Minibinder variants against a Rhodobacterales thiol-disulfide oxidoreductase

The target is a thiol-disulfide oxidoreductase from Rhodobacterales.

Target sequence: MTTRILFNEDCPICNAEICHYQKYAEANDIELYFDQLGKADLSVYGVNKDQAAKRLHVISDGKILHGLPAFRAIWTLMPRYKLLAIVTNIPVIREIATFTYDKILAPILYKSHLRRQAKKAKQT

Starting binder: SEDLEHFIELLTTFQGLMVMNIQDIKQDMKDNEGKDDALQEEMEMDVKIFIMLMEIIDEIKYILRQIIKANQ

Predicted structure:
């Protein structure tokens, strides 16, 4: 069973979070593969750069997941984070968490990503 | 109990990441000062939303600590 994670390494928050998961997985011999948005073959995930910047994407068991389901796929494989996967999948909590990520957190992070990209283009 | 303590630590880590994003937005607000008022208002709202989410997470952590105390 191979799990691959596509993350936005240019987003400081996303990069910091994924680094925590990567260190934990390595210390506990959990086989996870991490792909950077700027270097990966995005066709494997079925997305373009803009889509990849909007949400976390995970390939689990040959299926492409995005958003909160993608996070739960990773969390389920890591014992320390398994409670987070369970709690965020409880009815009512699941709907609130999904709304918060999809409608609040992800859009704010995506807007920050666009501002960083505009700054880099101007400085080059 | 140990699992709940780890969950509190995860929530604290998420709050730290949210602070990083608030600081990033505040820098963008400084760079936009006097330019695009609509964008300025949007960024101010985003900061307020993140602060509100951090306060909700603080309440969740408080509840979890009470559960740990009850299980002693």
């Amino acid at each position: 069973m191979t799990t691959r994670i596509l993350f936005n390494e240019d987003c400081p928050i996303c990069n910091a979070e994924i680094c925590h998961y990567q260190k934990y997985a390595e210390a506990n011999d959990i086989e996870l593969y991490f792909d950077q948005l700027g270097k990966a073959d995005l066709s494997v995930y079925g997305v373009n750069k803009d889509q990849a910047a909007k949400r976390l994407h995970v390939i689990s068991d040959g299926k492409i997941l995005h958003g909160l389901p993608a996070f739960r796929a990773i969390w389920t494989l890591m014992p320390r984070y398994k409670l987070l996967a369970i709690v965020t999948n409880i009815p009512v909590i699941r709907e609130i968490a999904t709304f918060t990520y999809d409608k609040i957190l992800a859009p704010i992070l995506y807007k920050s990503h666009l501002r960083r990209q505009a700054k880099k283009a101007k400085q080059t | 109990s140990e699992d709940l303590e780890h969950f509190i630590e995860l929530l604290t880590t998420f709050q730290g990441l949210m602070v990083m994003n608030i600081q990033d937005i505040k820098q963008d607000m400084k760079d936009n000062e006097g330019k695009d008022d609509a964008l300025q208002e949007e960024m101010e709202m985003d900061v307020k939303i993140f602060i509100m989410l951090m306060e909700i997470i603080d309440e969740i952590k408080y509840i979890l600590r009470q559960i740990i105390k009850a299980n002693q």

None of these binders has been made or assayed; their structures and binding outcomes are all predictions.

1. F7M and E42Q in the binder: predicted to bind less well than the starting design, which stays the incumbent. In the binder, Phe7 on helix 1 rests against target Leu83 and Leu84, and Glu42 on helix 2 forms a salt bridge with target Lys111. The mutant cannot be placed reliably on the target. A more flexible side chain at 7 or the lost charge at 42 could be responsible.

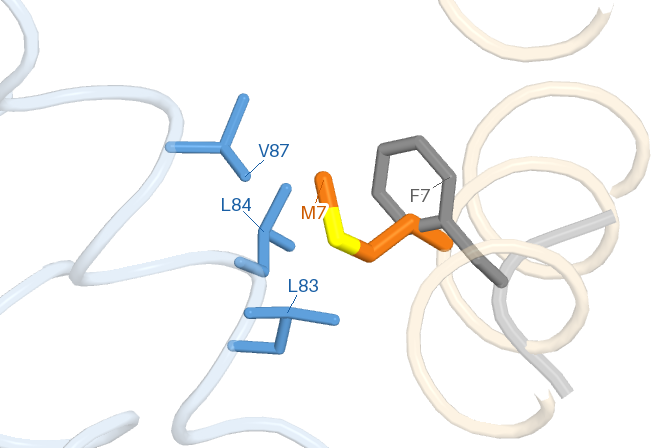
F7M near target Leu83, Leu84 and Val87, with the old side chain in gray, the new one in orange and target residues in blue. Dashes in these pictures mark polar contacts in a single prediction; the text follows the consensus of the predictions, so the two can differ.

2. When N21D and Q27M are introduced into the incumbent, predicted binding declines. On binder helix 1, Asn21 lies against target Ile13, while Gln27 has no lasting contact with the target. The mutant's contacts are uncertain, but a carboxylate beside a hydrophobic side chain is a plausible cost, since charges are hard to strip of water.

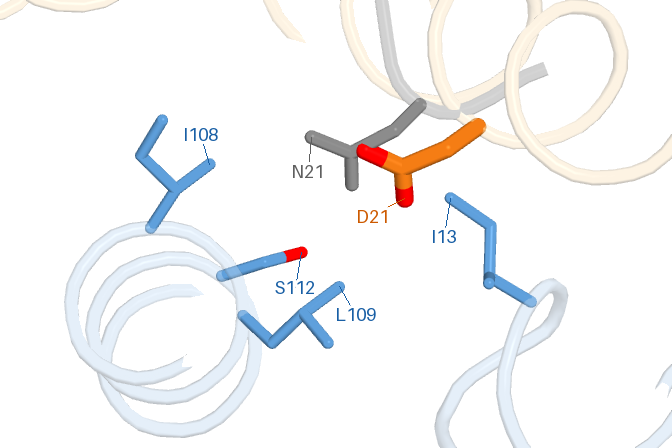
N21D with target Ile13, Ile108, Leu109 and Ser112.

3. Relative to the incumbent, D28Y with D46I is predicted to disfavor complex formation. Binder Asp28 on helix 1 pairs with target Arg115 and Lys119, and binder Asp46 on helix 2 pairs with target Lys111 while touching Ile108. No dependable complex emerges for the mutant. Neither replacement can form a salt bridge, which probably leaves this basic stretch of the target short of partners.

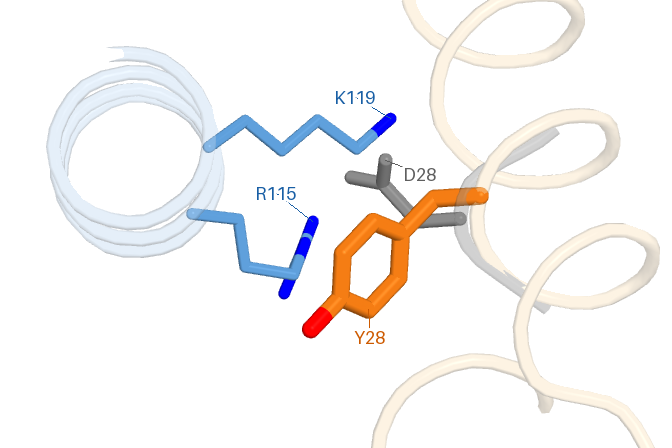
D28Y overlaid on the earlier design's pose, beside target Arg115 and Lys119.

4. When you put E42K and F50H into the binder, expected affinity falls. Both sit on helix 2, where Glu42 pairs with target Lys111 and Phe50 covers target Leu105 and Ile108. The new arrangement is unresolved. Lysine would set like charges together, and histidine would offer a hydrophobic patch a more polar ring, so either may hurt.

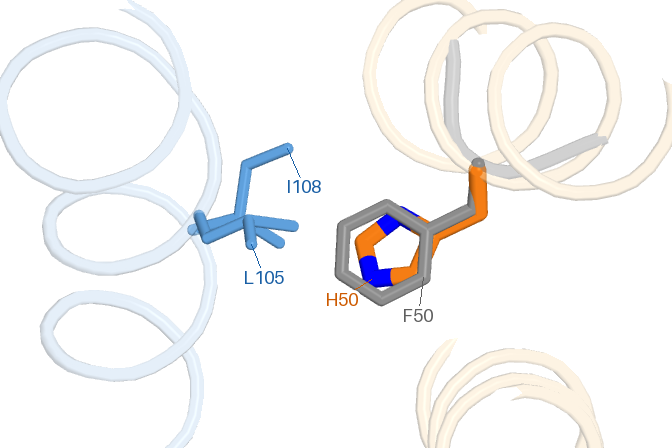
F50H overlaid on the earlier design's pose, beside target Leu105 and Ile108.

5. From what the model says, E2K likely enhances binding, and this mutant becomes the incumbent. Binder position 2, at the start of helix 1, makes no persistent target contact as either glutamate or lysine. The contacts therefore do not explain the gain.

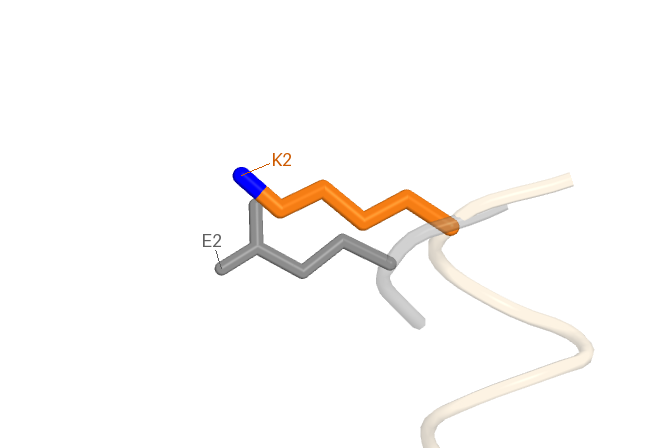
E2K, with no target residue near enough to be drawn.

6. N21H and F50W in the binder: predicted to bind far less well than the incumbent. Binder Asn21 now only grazes target Ile13, Ile108, Leu109 and Ser112, while binder Phe50 sits against target Leu105 and Ile108. The mutant has no trustworthy placement. Both side chains grow beside the same target helix, so crowding is possible, though their effects cannot be separated.

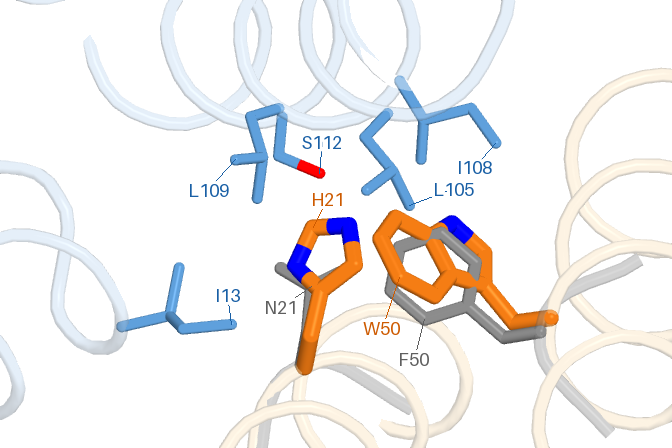
F50W and N21H overlaid on the earlier design's pose, with target Ile13, Leu105, Ile108, Leu109 and Ser112.

7. When H6D and N21Y are introduced into the incumbent, predicted binding holds about steady, and neither is kept. Binder Tyr21 packs against target Ile13, Ile108, Leu109 and Ser112, and hydrogen-bonds to Ser112 and the Ile108 backbone. Binder Thr13 and Phe14 also gain contact with target His20 and Leu84, respectively. However, binder Asp6 loses the packing and backbone hydrogen bond that His6 makes with target Arg80, and binder Asp28 stops packing against target Arg115. The gains and losses may cancel.

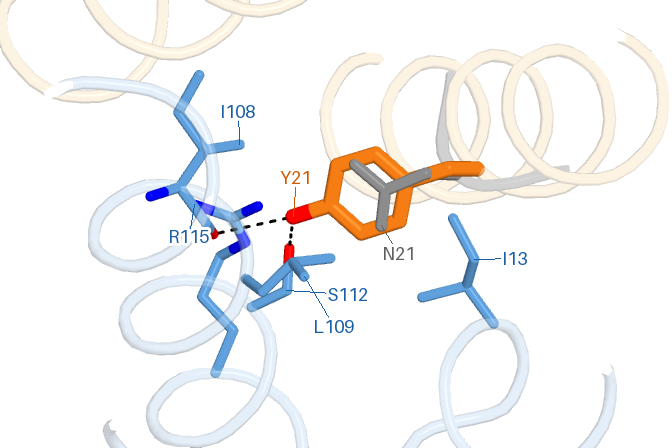
N21Y with target Ile13, Ile108, Leu109, Ser112 and Arg115.

8. Relative to the incumbent, F7Y seems in the model to disfavor complex formation. Binder Phe7 meets target Leu83 and Leu84, and where the tyrosine would settle is unclear. The only addition is a hydroxyl, which suggests that this leucine patch poorly accommodates the extra length or polarity.

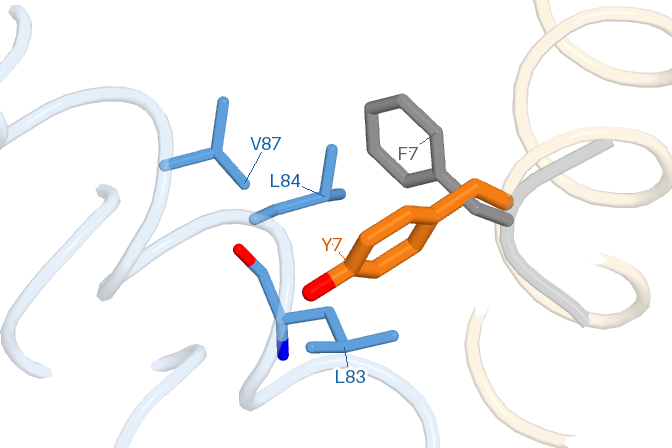
F7Y overlaid on the earlier design's pose, beside target Leu83, Leu84 and Val87.

9. When you put M18F and D28Y into the binder, computed affinity falls sharply. On helix 1, Met18 just brushes target Ile13, whereas Asp28 forms salt bridges with target Arg115 and Lys119. The mutant finds no well-defined binding mode. Losing the acid is a suspect shared with mutant 3, although a rigid ring at 18 could add a clash.

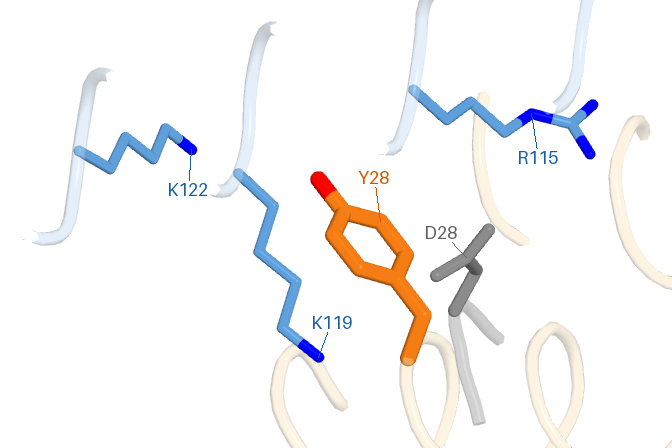
D28Y with target Arg115, Lys119 and Lys122.

10. From what the model says, N21D likely diminishes binding by a large margin. Binder Asn21 sits at the edge of contact with target Ile13, Ile108, Leu109 and Ser112, and the aspartate's contacts cannot be assigned. Because the two side chains are almost the same size, the likely problem is a negative charge in mostly hydrophobic surroundings. This also supports N21D as a liability in mutant 2.

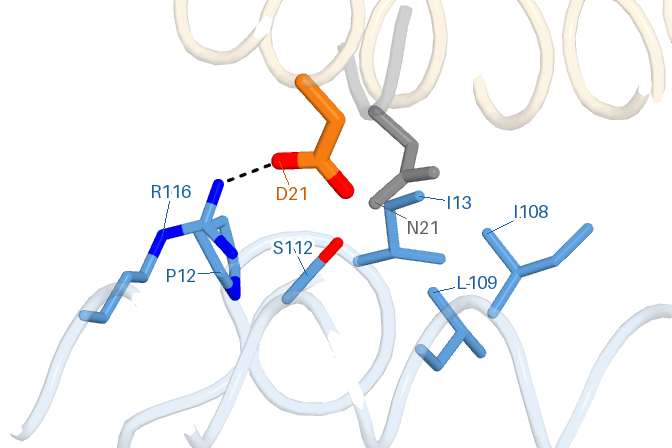
N21D with target Pro12, Ile13, Ile108, Leu109, Ser112 and Arg116.

11. M20E and D31E in the binder: expected to be a poorer binder than the incumbent. Along helix 1, Met20 lies over target Pro12 and Ala16, and Asp31 pairs with target Lys119. The modelled complex is too uncertain to read. D31E keeps its charge, so placing an acid against nonpolar residues at 20 looks the likelier cost, though neither mutation is tested alone.

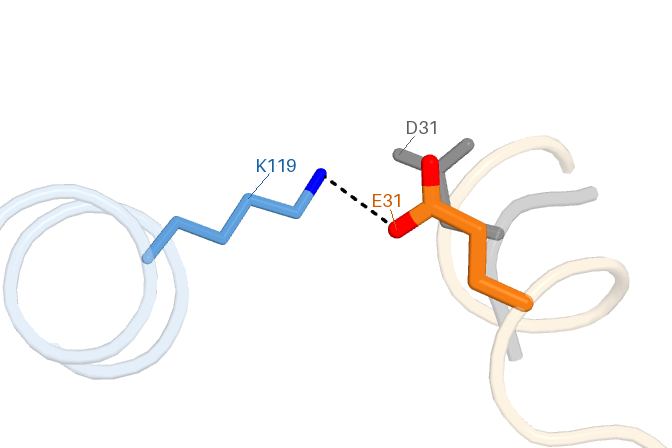
D31E beside target Lys119.

12. When M43L and I51K are introduced into the incumbent, predicted binding declines steeply. On binder helix 2, Met43 leans on target Arg115, and Ile51 has no regular target partner. With no reliable structure for the mutant, the cause is open. Leucine may lack methionine's reach, or lysine may disturb the binder's own packing.

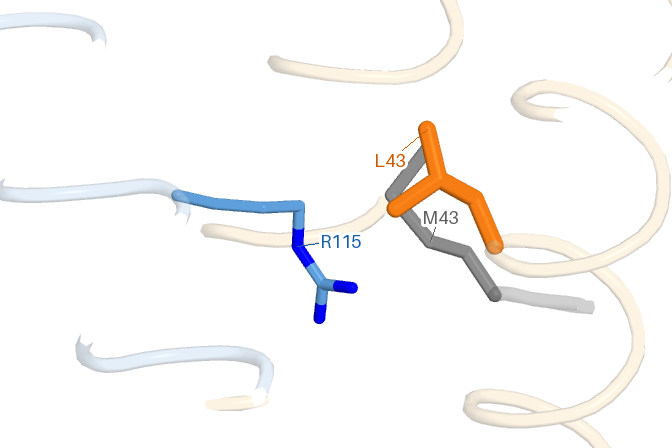
M43L beside target Arg115.

13. Relative to the incumbent, D46E is predicted to disfavor complex formation. Binder Asp46 touches target Ile108 and forms a salt bridge with target Lys111, while the mutant's docking is ambiguous. Glutamate keeps the charge and adds a methylene, so side-chain length appears to matter here.

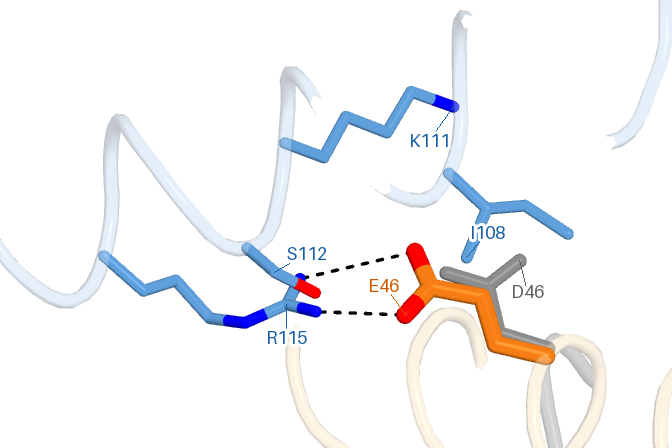
D46E with target Ile108, Lys111, Ser112 and Arg115.

14. When you put D24A and D28I into the binder, expected affinity falls a long way. These helix 1 acids lie a turn apart, with Asp24 pairing with target Arg116 and Asp28 with target Arg115 and Lys119. The model gives no settled arrangement for the mutant. Nonpolar replacements cannot keep those salt bridges, which probably accounts for the loss.

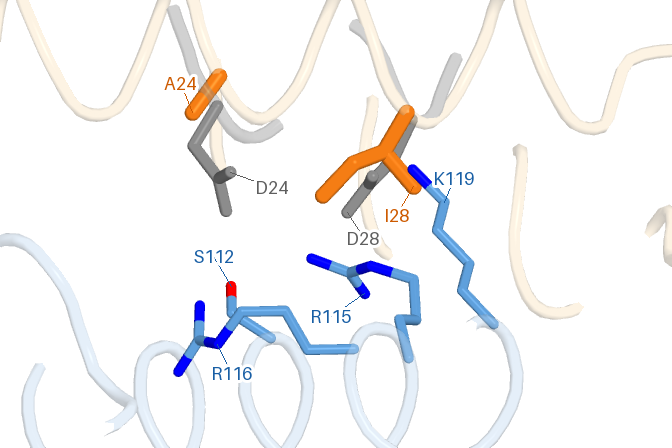
D28I and D24A overlaid on the earlier design's pose, with target Ser112, Arg115, Arg116 and Lys119.

15. From what the model says, F7I with L17G likely enhances binding greatly, and both pass into the incumbent. Binder Ile7 keeps the contact with target Leu83 and Leu84. Binder Leu17 presses on target Ile13, Ala16 and Glu17, whereas Gly17 only skims Pro12, Ile13 and Ala16. Meanwhile binder Leu10 gains packing against target Glu17, His20 and Tyr21. Removing bulk may let helix 1 seat better, although neither mutation can be credited alone. The gain comes despite binder His6 losing its hydrogen bond to the target Arg80 backbone and binder Asp24 losing its salt bridge with target Arg116.

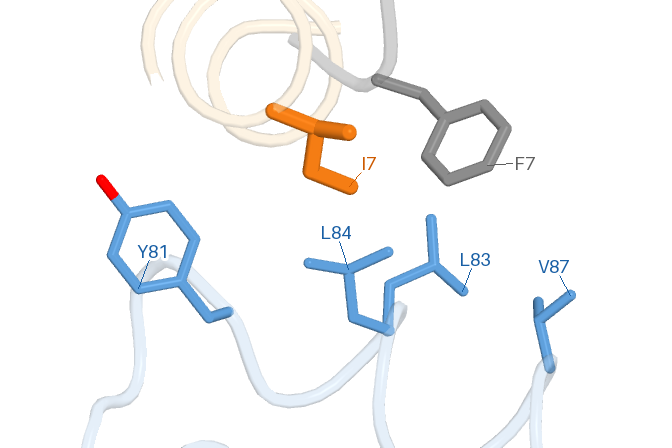
F7I with target Tyr81, Leu83, Leu84 and Val87.

16. H6D and D46E in the binder: predicted to bind less well than the incumbent. Binder Asp6 replaces histidine's hydrogen bond to target Arg80 with a salt bridge. Binder Glu46 still touches target Ile108 but switches its salt bridge from target Lys111 to Arg115. Since D46E alone is unfavorable in mutant 13, that switch may outweigh any benefit at position 6.

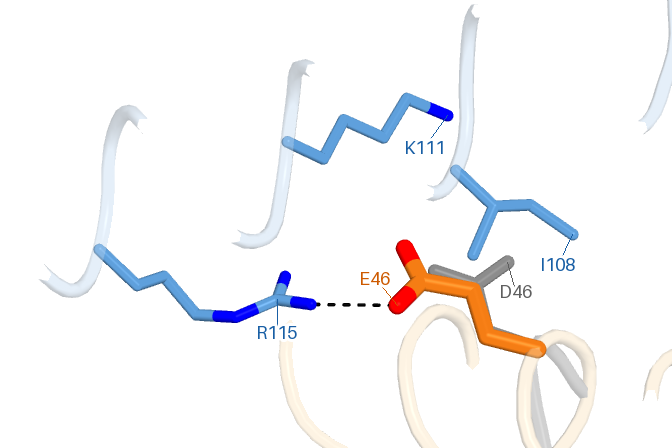
D46E with target Ile108, Lys111 and Arg115.

17. When H6S and D24E are introduced into the incumbent, predicted binding improves, and both are kept. Binder Ser6 hydrogen-bonds to and packs against target Arg80, as histidine does, and also meets target Tyr81. Binder Asp24 hardly reaches target Pro12 and Arg116, but Glu24 restores the Arg116 salt bridge, plausibly through its extra length. Either change could supply the gain, which comes even though binder Lys2 now lies against the like-charged target Arg80.

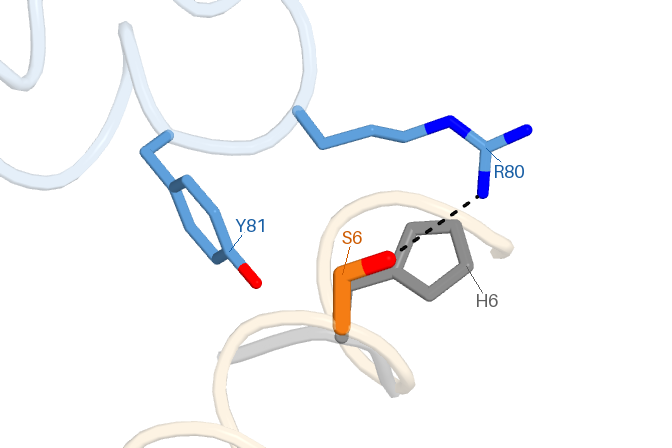
H6S beside target Arg80 and Tyr81.

18. Relative to the incumbent, F14I with F50L is predicted to favor complex formation, and both are carried forward. On binder helix 1, Phe14 contacts target Ile13, Glu17 and Leu105, with a backbone hydrogen bond to Glu17, while Ile14 keeps only the Glu17 packing. On binder helix 2, Phe50 contacts target Ile13, Leu105, Ile108 and Leu109, while Leu50 keeps only Ile108. Binder Thr13 and Asn21 gain packing against target His20 and Ile13, respectively, and binder Leu10 leaves target Glu17. The smaller side chains may let their neighbors fit better, even as they touch less of the target themselves.

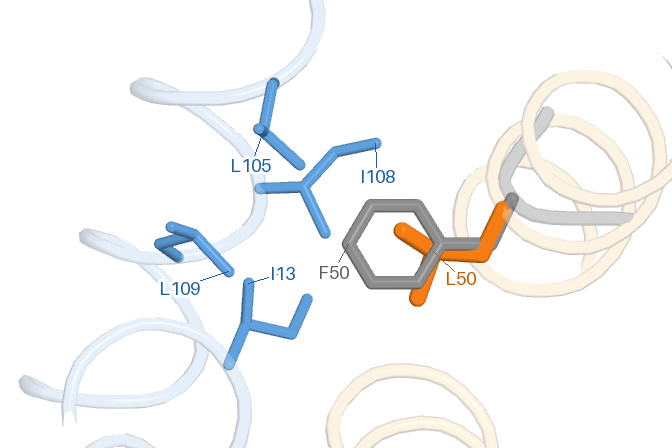
F50L with target Ile13, Leu105, Ile108 and Leu109.

Mutant 18 is the best design overall, carrying E2K, H6S, F7I, F14I, L17G, D24E and F50L. It is predicted to bind far better than the starting design, and its interface is modelled with confidence.

Final sequence: SKDLESIIELLTTIQGGMVMNIQEIKQDMKDNEGKDDALQEEMEMDVKILIMLMEIIDEIKYILRQIIKANQ

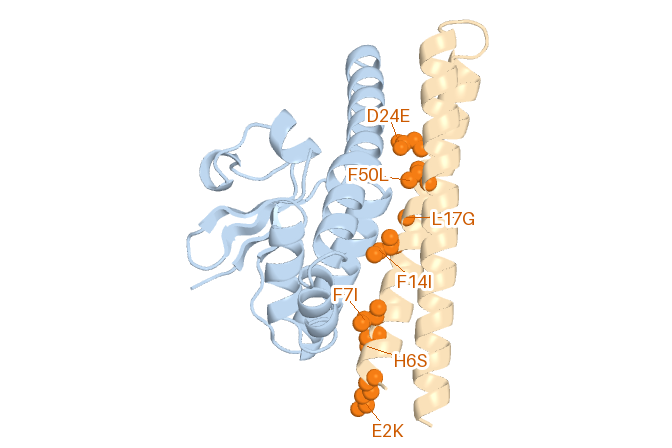
The whole final complex, with the target in pale blue, the binder in pale orange and side chains that differ from the start as orange spheres.

The predictions favor a binder that meets the target's basic helix with acids of suitable length. Binder Glu24 pairs with target Arg116, binder Asp28 with target Arg115 and Lys119, and binder Glu42 and Asp46 with target Lys111, while binder Met43 rests on target Arg115. At the other end of the interface, binder Asp3 and a small, polar Ser6 engage target Arg80.

For packing, the predictions favor moderate aliphatic side chains: binder Ile7 on target Leu83 and Leu84, binder Leu10 on target His20, Tyr21 and Tyr81, binder Ile14 on target Glu17, and binder Ile49 and Leu50 on target Ile108. They also favor glycine at binder position 17 and a neutral residue at 21 that can hydrogen-bond to target Ser112. The choices at 6, 7, 14, 17, 24 and 50 arrive in pairs, so their individual value is uncertain.

The clearest things to avoid in the binder are aspartate at 21, tyrosine at 7 and glutamate at 46, each predicted to weaken binding alone. Paired mutations also argue against removing the acids that face the basic helix or putting a charge in place of binder Met20.